The target is a bacterial PTS EIIA type-2 domain-containing protein.

Target sequence: MELAKLIDKGFIKILKATTKDEALSELIDLLGQRSEVKNIAELKKMIFYREKLMSTGIGLGIAIPHIRVAGIEKPVVVVGLSPSGISDYESIDNQPVRVIIMIVAGAKQHKEYIKILSQIVSLLKNEPVRQQLFQSRSIDEVYNILIKG

Starting minibinder sequence: SIPIRELFTPSELEEIRSRLPPGAPKFFDRYFGPDEDKYEDGEDFSDQEERNDDLLVDIMFETARLILSQ

Structure prediction before any mutation:
Amino acid sequence: MELAKLIDKGFIKILKATTKDEALSELIDLLGQRSEVKNIAELKKMIFYREKLMSTGIGLGIAIPHIRVAGIEKPVVVVGLSPSGISDYESIDNQPVRVIIMIVAGAKQHKEYIKILSQIVSLLKNEPVRQQLFQSRSIDEVYNILIKG
Amino acid sequence: SIPIRELFTPSELEEIRSRLPPGAPKFFDRYFGPDEDKYEDGEDFSDQEERNDDLLVDIMFETARLILSQ
């Protein structure tokens, strides 16, 4: 499935949080508003546990928290923009995280999971795309950048 | 649909491949190889296959900084 078809304005948020844990909680709460997610409390526990093992701050202002869980039939992508940056989100290059792209896929969706991860990395290789995201001030701006591919 | 391998340059693919230990190379080819379209989701993985798949994901993320800095 193409990344652009997974991007939904209802899963994009301009984050109020200034810390890693608050930011992840905001995105998980947004995810929990959808009916296809059956056990948001367990999902939250799994995401936080995974982040404690190895931070998904990959540098250049980007983090990609990601997990596979039982009970998800279709991958969900949740996007957070932090205008001020999140400095305590440990990142490979020690830069504040400004964009979080959270990926939740089904437990047996091994190929689809890798595909979505690869599409996000490929999109974010483009520095102009990263800069446009960081300068965005609305959900519509973030959405339009992400669907252009 | 665009094959996953076409999202990367040959140099980027080699960077990912070169970081894989001997036990993981068939998982690279499953997702990035010429026959990737023969593999479907929904398959039960053994514990070792799950570990190898997780390792590939980790290596992708460990090399992602190099990929993004192109």

Every structure and binding outcome here is a computational prediction, and none comes from an experiment.

## Mutant 1: S69→D

Should the binder mutation S69→D give worse binding than the starting design, our first baseline?

Result: No, predicted binding is about the same. On the binder's third helix, serine and aspartate alike only graze target L60, which may be why the added charge matters little. The baseline keeps S69.

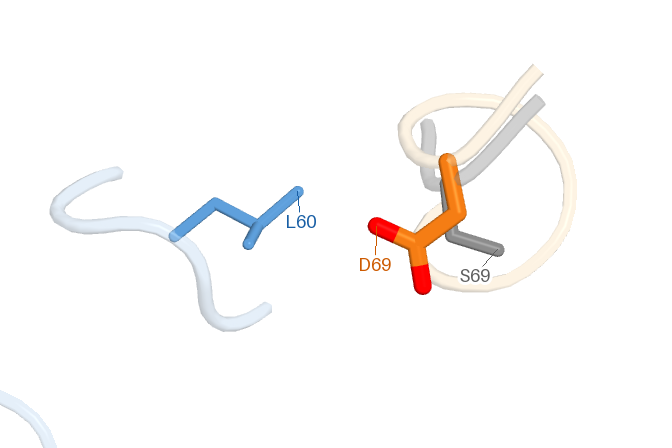
Binder S69→D beside target L60, with the old side chain in gray, the new one in orange and target residues in blue. In every panel, a dashed line is a polar contact in that particular model; the text follows the consensus of the predictions, so the two can differ.

## Mutant 2: D44→E

How does D44→E compare with the baseline in affinity?

Result: The two are predicted to match closely. This binder loop residue forms a salt bridge with target K108 either way, so the pairing seems to tolerate a longer acid. D44 stays.

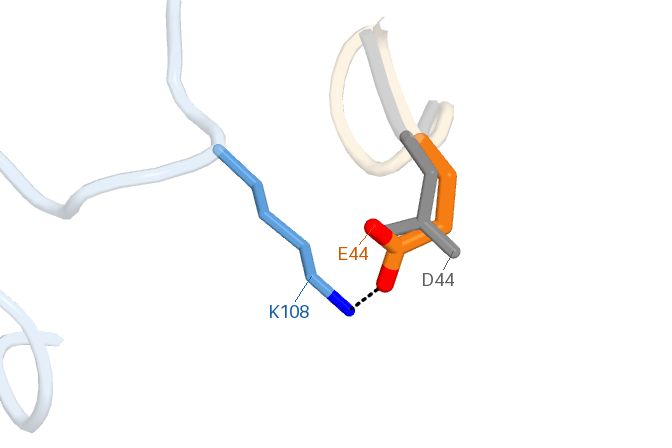
Binder D44→E beside target K108.

## Mutant 3: G42→D

Up, down or flat: where does binding go after G42→D?

Result: Down, by prediction. The backbone of binder G42 hydrogen-bonds to the backbone of target K108, whereas aspartate makes no lasting contact. Glycine can adopt backbone angles that other residues find costly, and this loop may need that freedom. G42 stays.

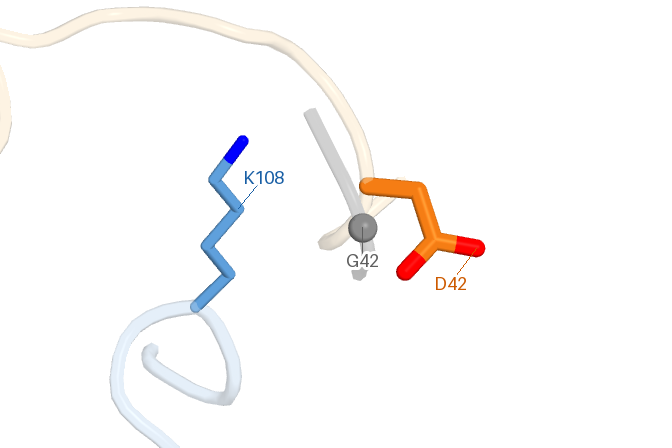
Binder G42→D with target K108.

## Mutant 4: F45→S

Does F45→S weaken or strengthen the binder's grip?

Result: It weakens the predicted grip. In the same binder loop, F45 rests against target H110, a contact the much smaller serine does not keep. Two salt bridges also disappear, binder D44 to target K108 and binder E50 to target R68, suggesting that the ring helps position its neighbors. F45 stays.

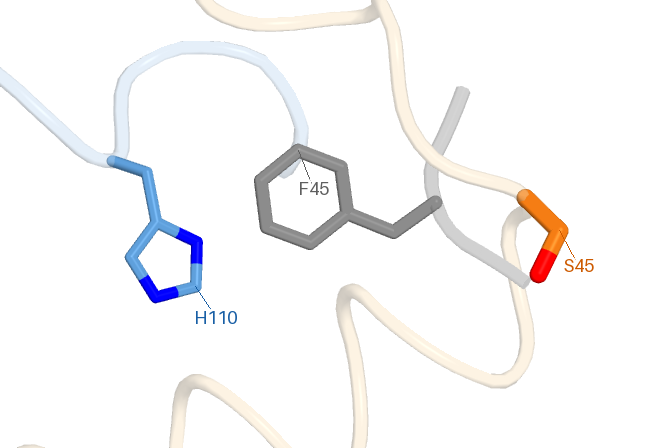
Binder F45→S with target H110.

## Mutant 5: F32→N

Does F32→N reduce the binder's hold on the target?

Result: Yes, the predicted hold is greatly reduced. F32, on the binder's second helix, only brushes target S118, yet the mutant yields no reliable bound structure. So slight a contact does not explain the loss; perhaps the ring supports the binder's own fold in a way polar asparagine cannot. F32 stays.

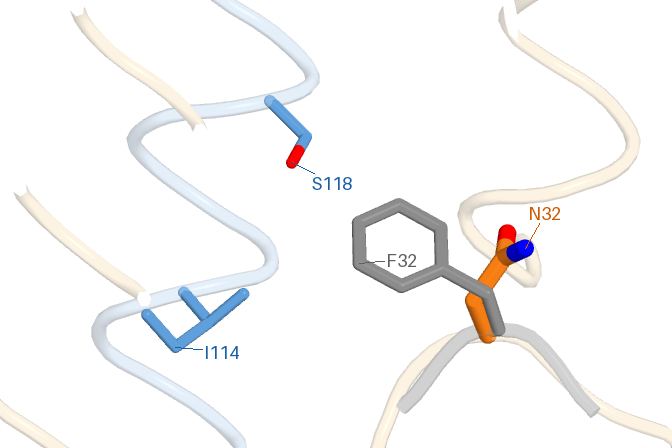
Binder F32→N with target I114 and S118.

## Mutant 6: D54→I

Should the D54→I mutant bind worse than the baseline?

Result: No, it is expected to bind about as well. On the third helix, isoleucine gives up a salt bridge to target R68, and binder E50 loses touch with target H110. New nonpolar contacts may compensate, as binder F8, F32 and M60 meet target V121, I114 and L117, respectively. The baseline retains D54.

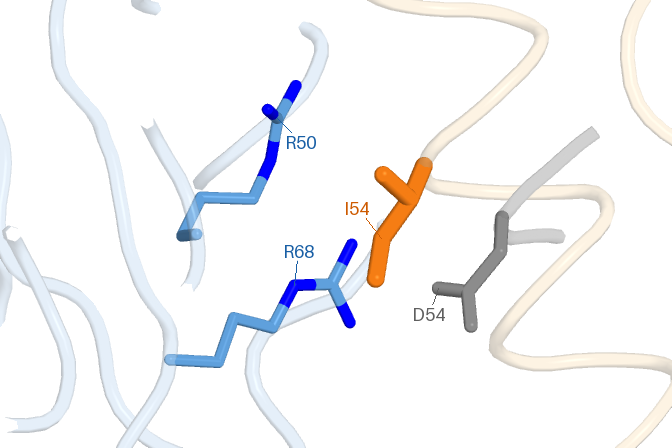
Binder D54→I with target R50 and R68.

## Mutant 7: M60→H

How does the affinity of M60→H compare with the baseline's?

Result: It is predicted to fall far short. M60, on the binder's third helix, lies against target I114 and S118, and with histidine the binder cannot be placed with confidence. A polar ring probably suits this largely hydrophobic stretch of target helix poorly. The mutation is dropped.

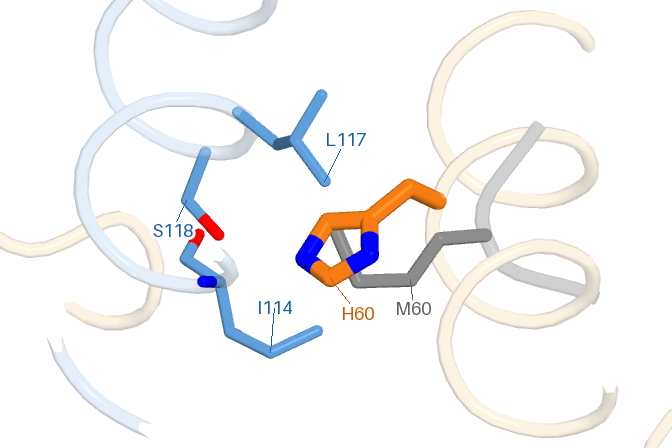
Binder M60→H laid onto the baseline's pose, with target I114, L117 and S118.

## Mutant 8: L68→H

Is binding up, down or flat after L68→H?

Result: Flat, as computed. Near the end of the third helix, binder L68 touches target I58, L60 and K125. Histidine keeps only K125 but adds a hydrogen bond to its backbone, plausibly an even trade, though contacts shift elsewhere too. L68 stays.

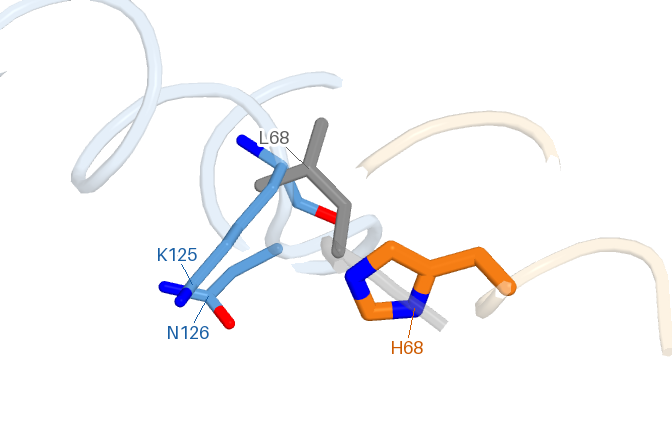
Binder L68→H with target K125 and N126, the old binder laid onto the new pose.

## Mutant 9: M60→F

Does M60→F weaken or strengthen the grip on the target?

Result: It strengthens the predicted grip. Where methionine meets target I114 and S118, phenylalanine covers L117, S118 and V121, while binder F32 and L56 settle against target I114. Given how histidine fares here, the benefit seems to come from a broad hydrophobic surface, as ring shape alone is not enough. F60 joins the baseline.

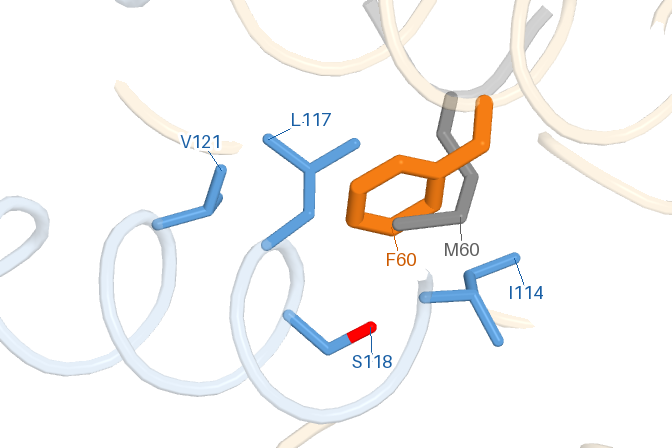
Binder M60→F with target I114, L117, S118 and V121.

## Mutant 10: F45→Y

Does F45→Y loosen the binder's hold?

Result: Yes, the modelled hold is much looser. Tyrosine adds just a hydroxyl, yet it only skims target H110, where phenylalanine sits snugly. The salt bridges from binder D44 and E50 to target K108 and R68 vanish again. The hydroxyl may be too bulky or too polar for this spot, so F45 stays.

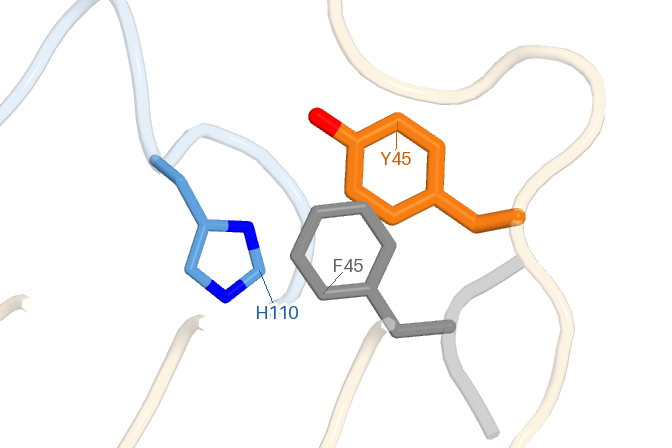
Binder F45→Y beside target H110.

## Mutant 11: E43→N

Should we expect E43→N to bind worse than the baseline?

Result: Yes, predicted binding is far worse. Binder loop residue E43 has only glancing contact with target K108 and H110, and asparagine has none that persists, which hardly explains the drop. The effect may be indirect: target K108 swaps binder D44 for E50, which in turn leaves target R68. E43 stays.

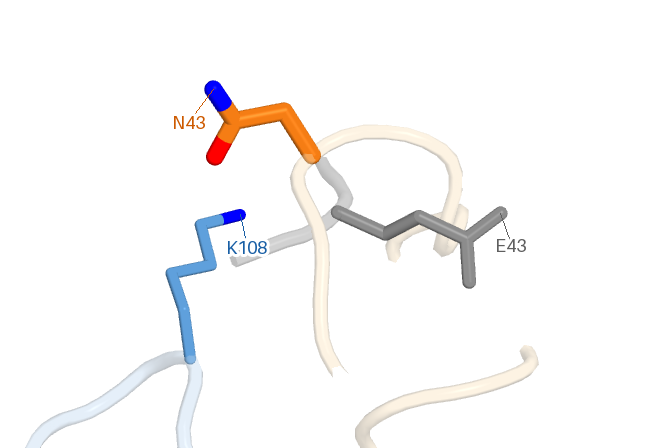
Binder E43→N with target K108.

## Mutant 12: F45→H

How does F45→H measure up to the baseline in affinity?

Result: Its computed affinity is far lower. Histidine fails to keep phenylalanine's contact with target H110. Binder G42 and D44 lose their links to target K108, as does binder E50 to target R68. Serine, tyrosine and histidine all add polarity, which suggests this position needs a fully nonpolar side chain. F45 stays.

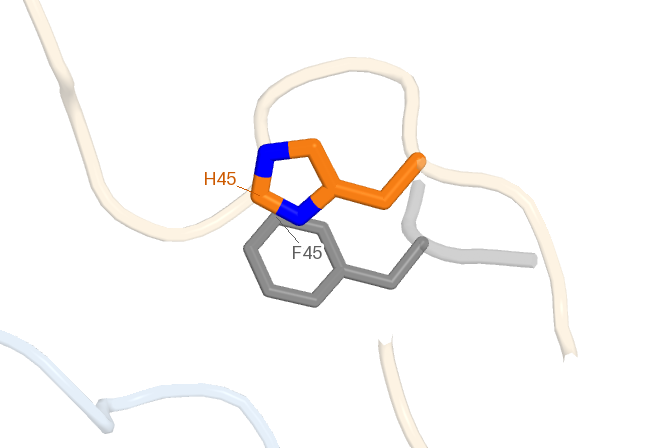
Binder F45→H, the old binder laid onto the new pose, with no target residue near enough to draw.

## Mutant 13: R65→K

Up, down or flat: what does R65→K do to binding?

Result: Up, in the prediction. On the binder's third helix, arginine leans on target I92. Lysine instead hydrogen-bonds to the backbone of target S55 and lies against target I58. The charge is unchanged, so the slimmer side chain probably fits this target loop better. K65 joins F60 in the baseline.

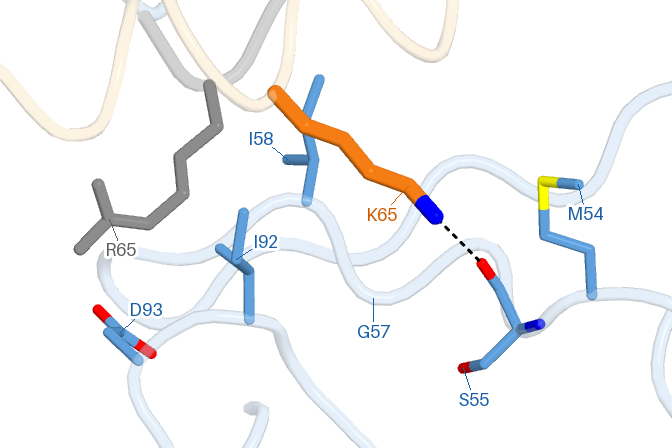
Binder R65→K with target M54, S55, G57, I58, I92 and D93.

## Mutant 14: Y31→W

Is the grip weaker or stronger with Y31→W?

Result: It is predicted to be much weaker. On the binder's second helix, both rings touch target H110, K111 and I114, so the direct contacts offer no explanation. The larger tryptophan may displace its neighbors, since binder G42 and D44 let go of target K108, and binder E50 loses its bridge to target R68. Y31 stays.

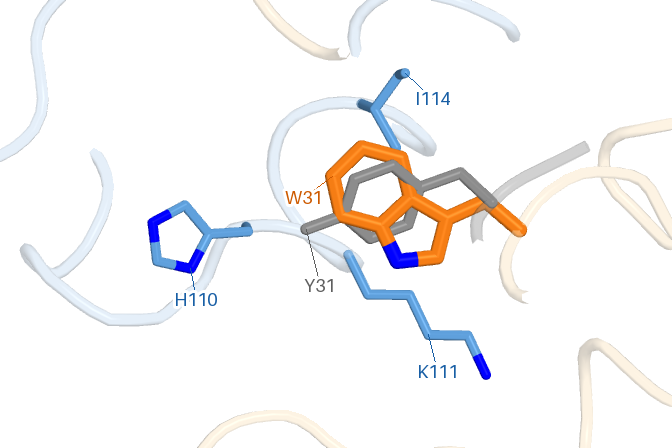
Binder Y31→W with target H110, K111 and I114.

## Mutant 15: F8→H

Does F8→H reduce how well the binder holds on?

Result: Yes, the computed hold drops sharply. F8, in the binder's opening loop, presses against target S118 and V121, while the histidine mutant has no dependable bound arrangement. As at binder position 60, a polar ring seems a poor partner for this face of the target helix. F8 stays.

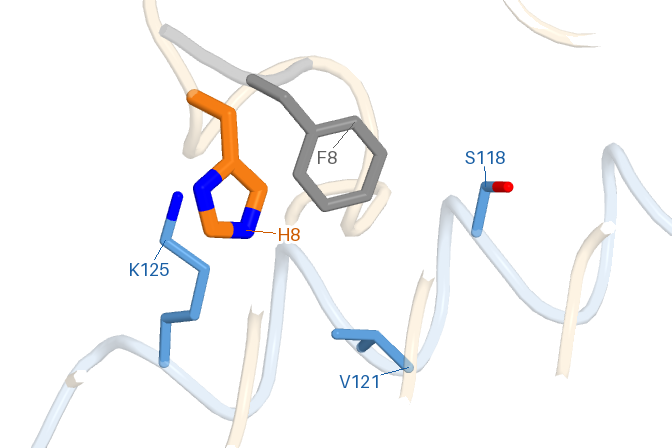
Binder F8→H laid onto the baseline's pose, with target S118, V121 and K125.

## Mutant 16: D53→Y

Should D53→Y bind the target worse than the baseline does?

Result: No, it is predicted to bind far better. In the baseline's third helix, D53 touches target H110. Tyrosine keeps that contact, reaches target R68 and Y113, and hydrogen-bonds to the H110 backbone. Elsewhere, binder I4 gains contact with target S118. The ring likely fills space that aspartate leaves open while also offering a hydrogen-bonding group. Y53 is carried forward.

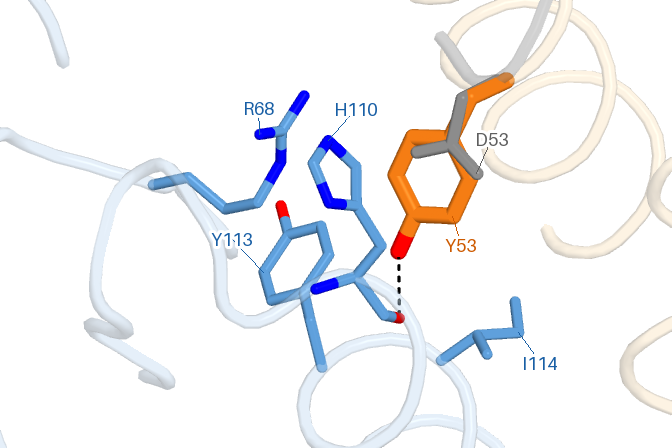
Binder D53→Y with target R68, H110, Y113 and I114.

## What this target wants

The best design combines M60→F + R65→K + D53→Y and is predicted to bind far better than the start.

Final sequence: SIPIRELFTPSELEEIRSRLPPGAPKFFDRYFGPDEDKYEDGEDFSDQEERNYDLLVDIFFETAKLILSQ

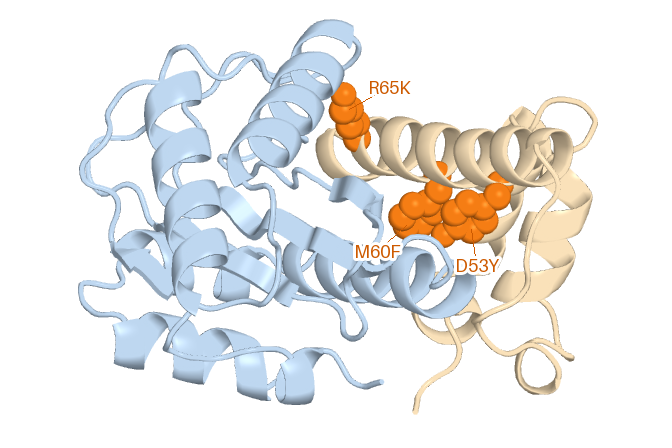
The final complex, with the target in pale blue, the binder in pale orange and the side chains from M60→F + R65→K + D53→Y as orange spheres.

The predictions favor hydrophobic cover for target I114, L117 and V121, supplied by phenylalanines at binder positions 8, 32 and 60, alongside the untested I4, V57 and F61. Around target H110, they favor tyrosine at binder positions 31 and 53 and phenylalanine at 45. Near target S55 and I58, lysine is preferred to arginine at binder position 65.

The binder loop facing target K108 does best with glycine at 42, glutamate at 43 and either acid at 44. Binder positions 54, 68 and 69 look more forgiving, each on the evidence of a single substitution.

The predictions argue against polar replacements at binder positions 8, 32, 45 and 60, and against tryptophan at 31. They also favor caution with residues such as binder F32 and E43, which can matter greatly even when they make little contact with the target.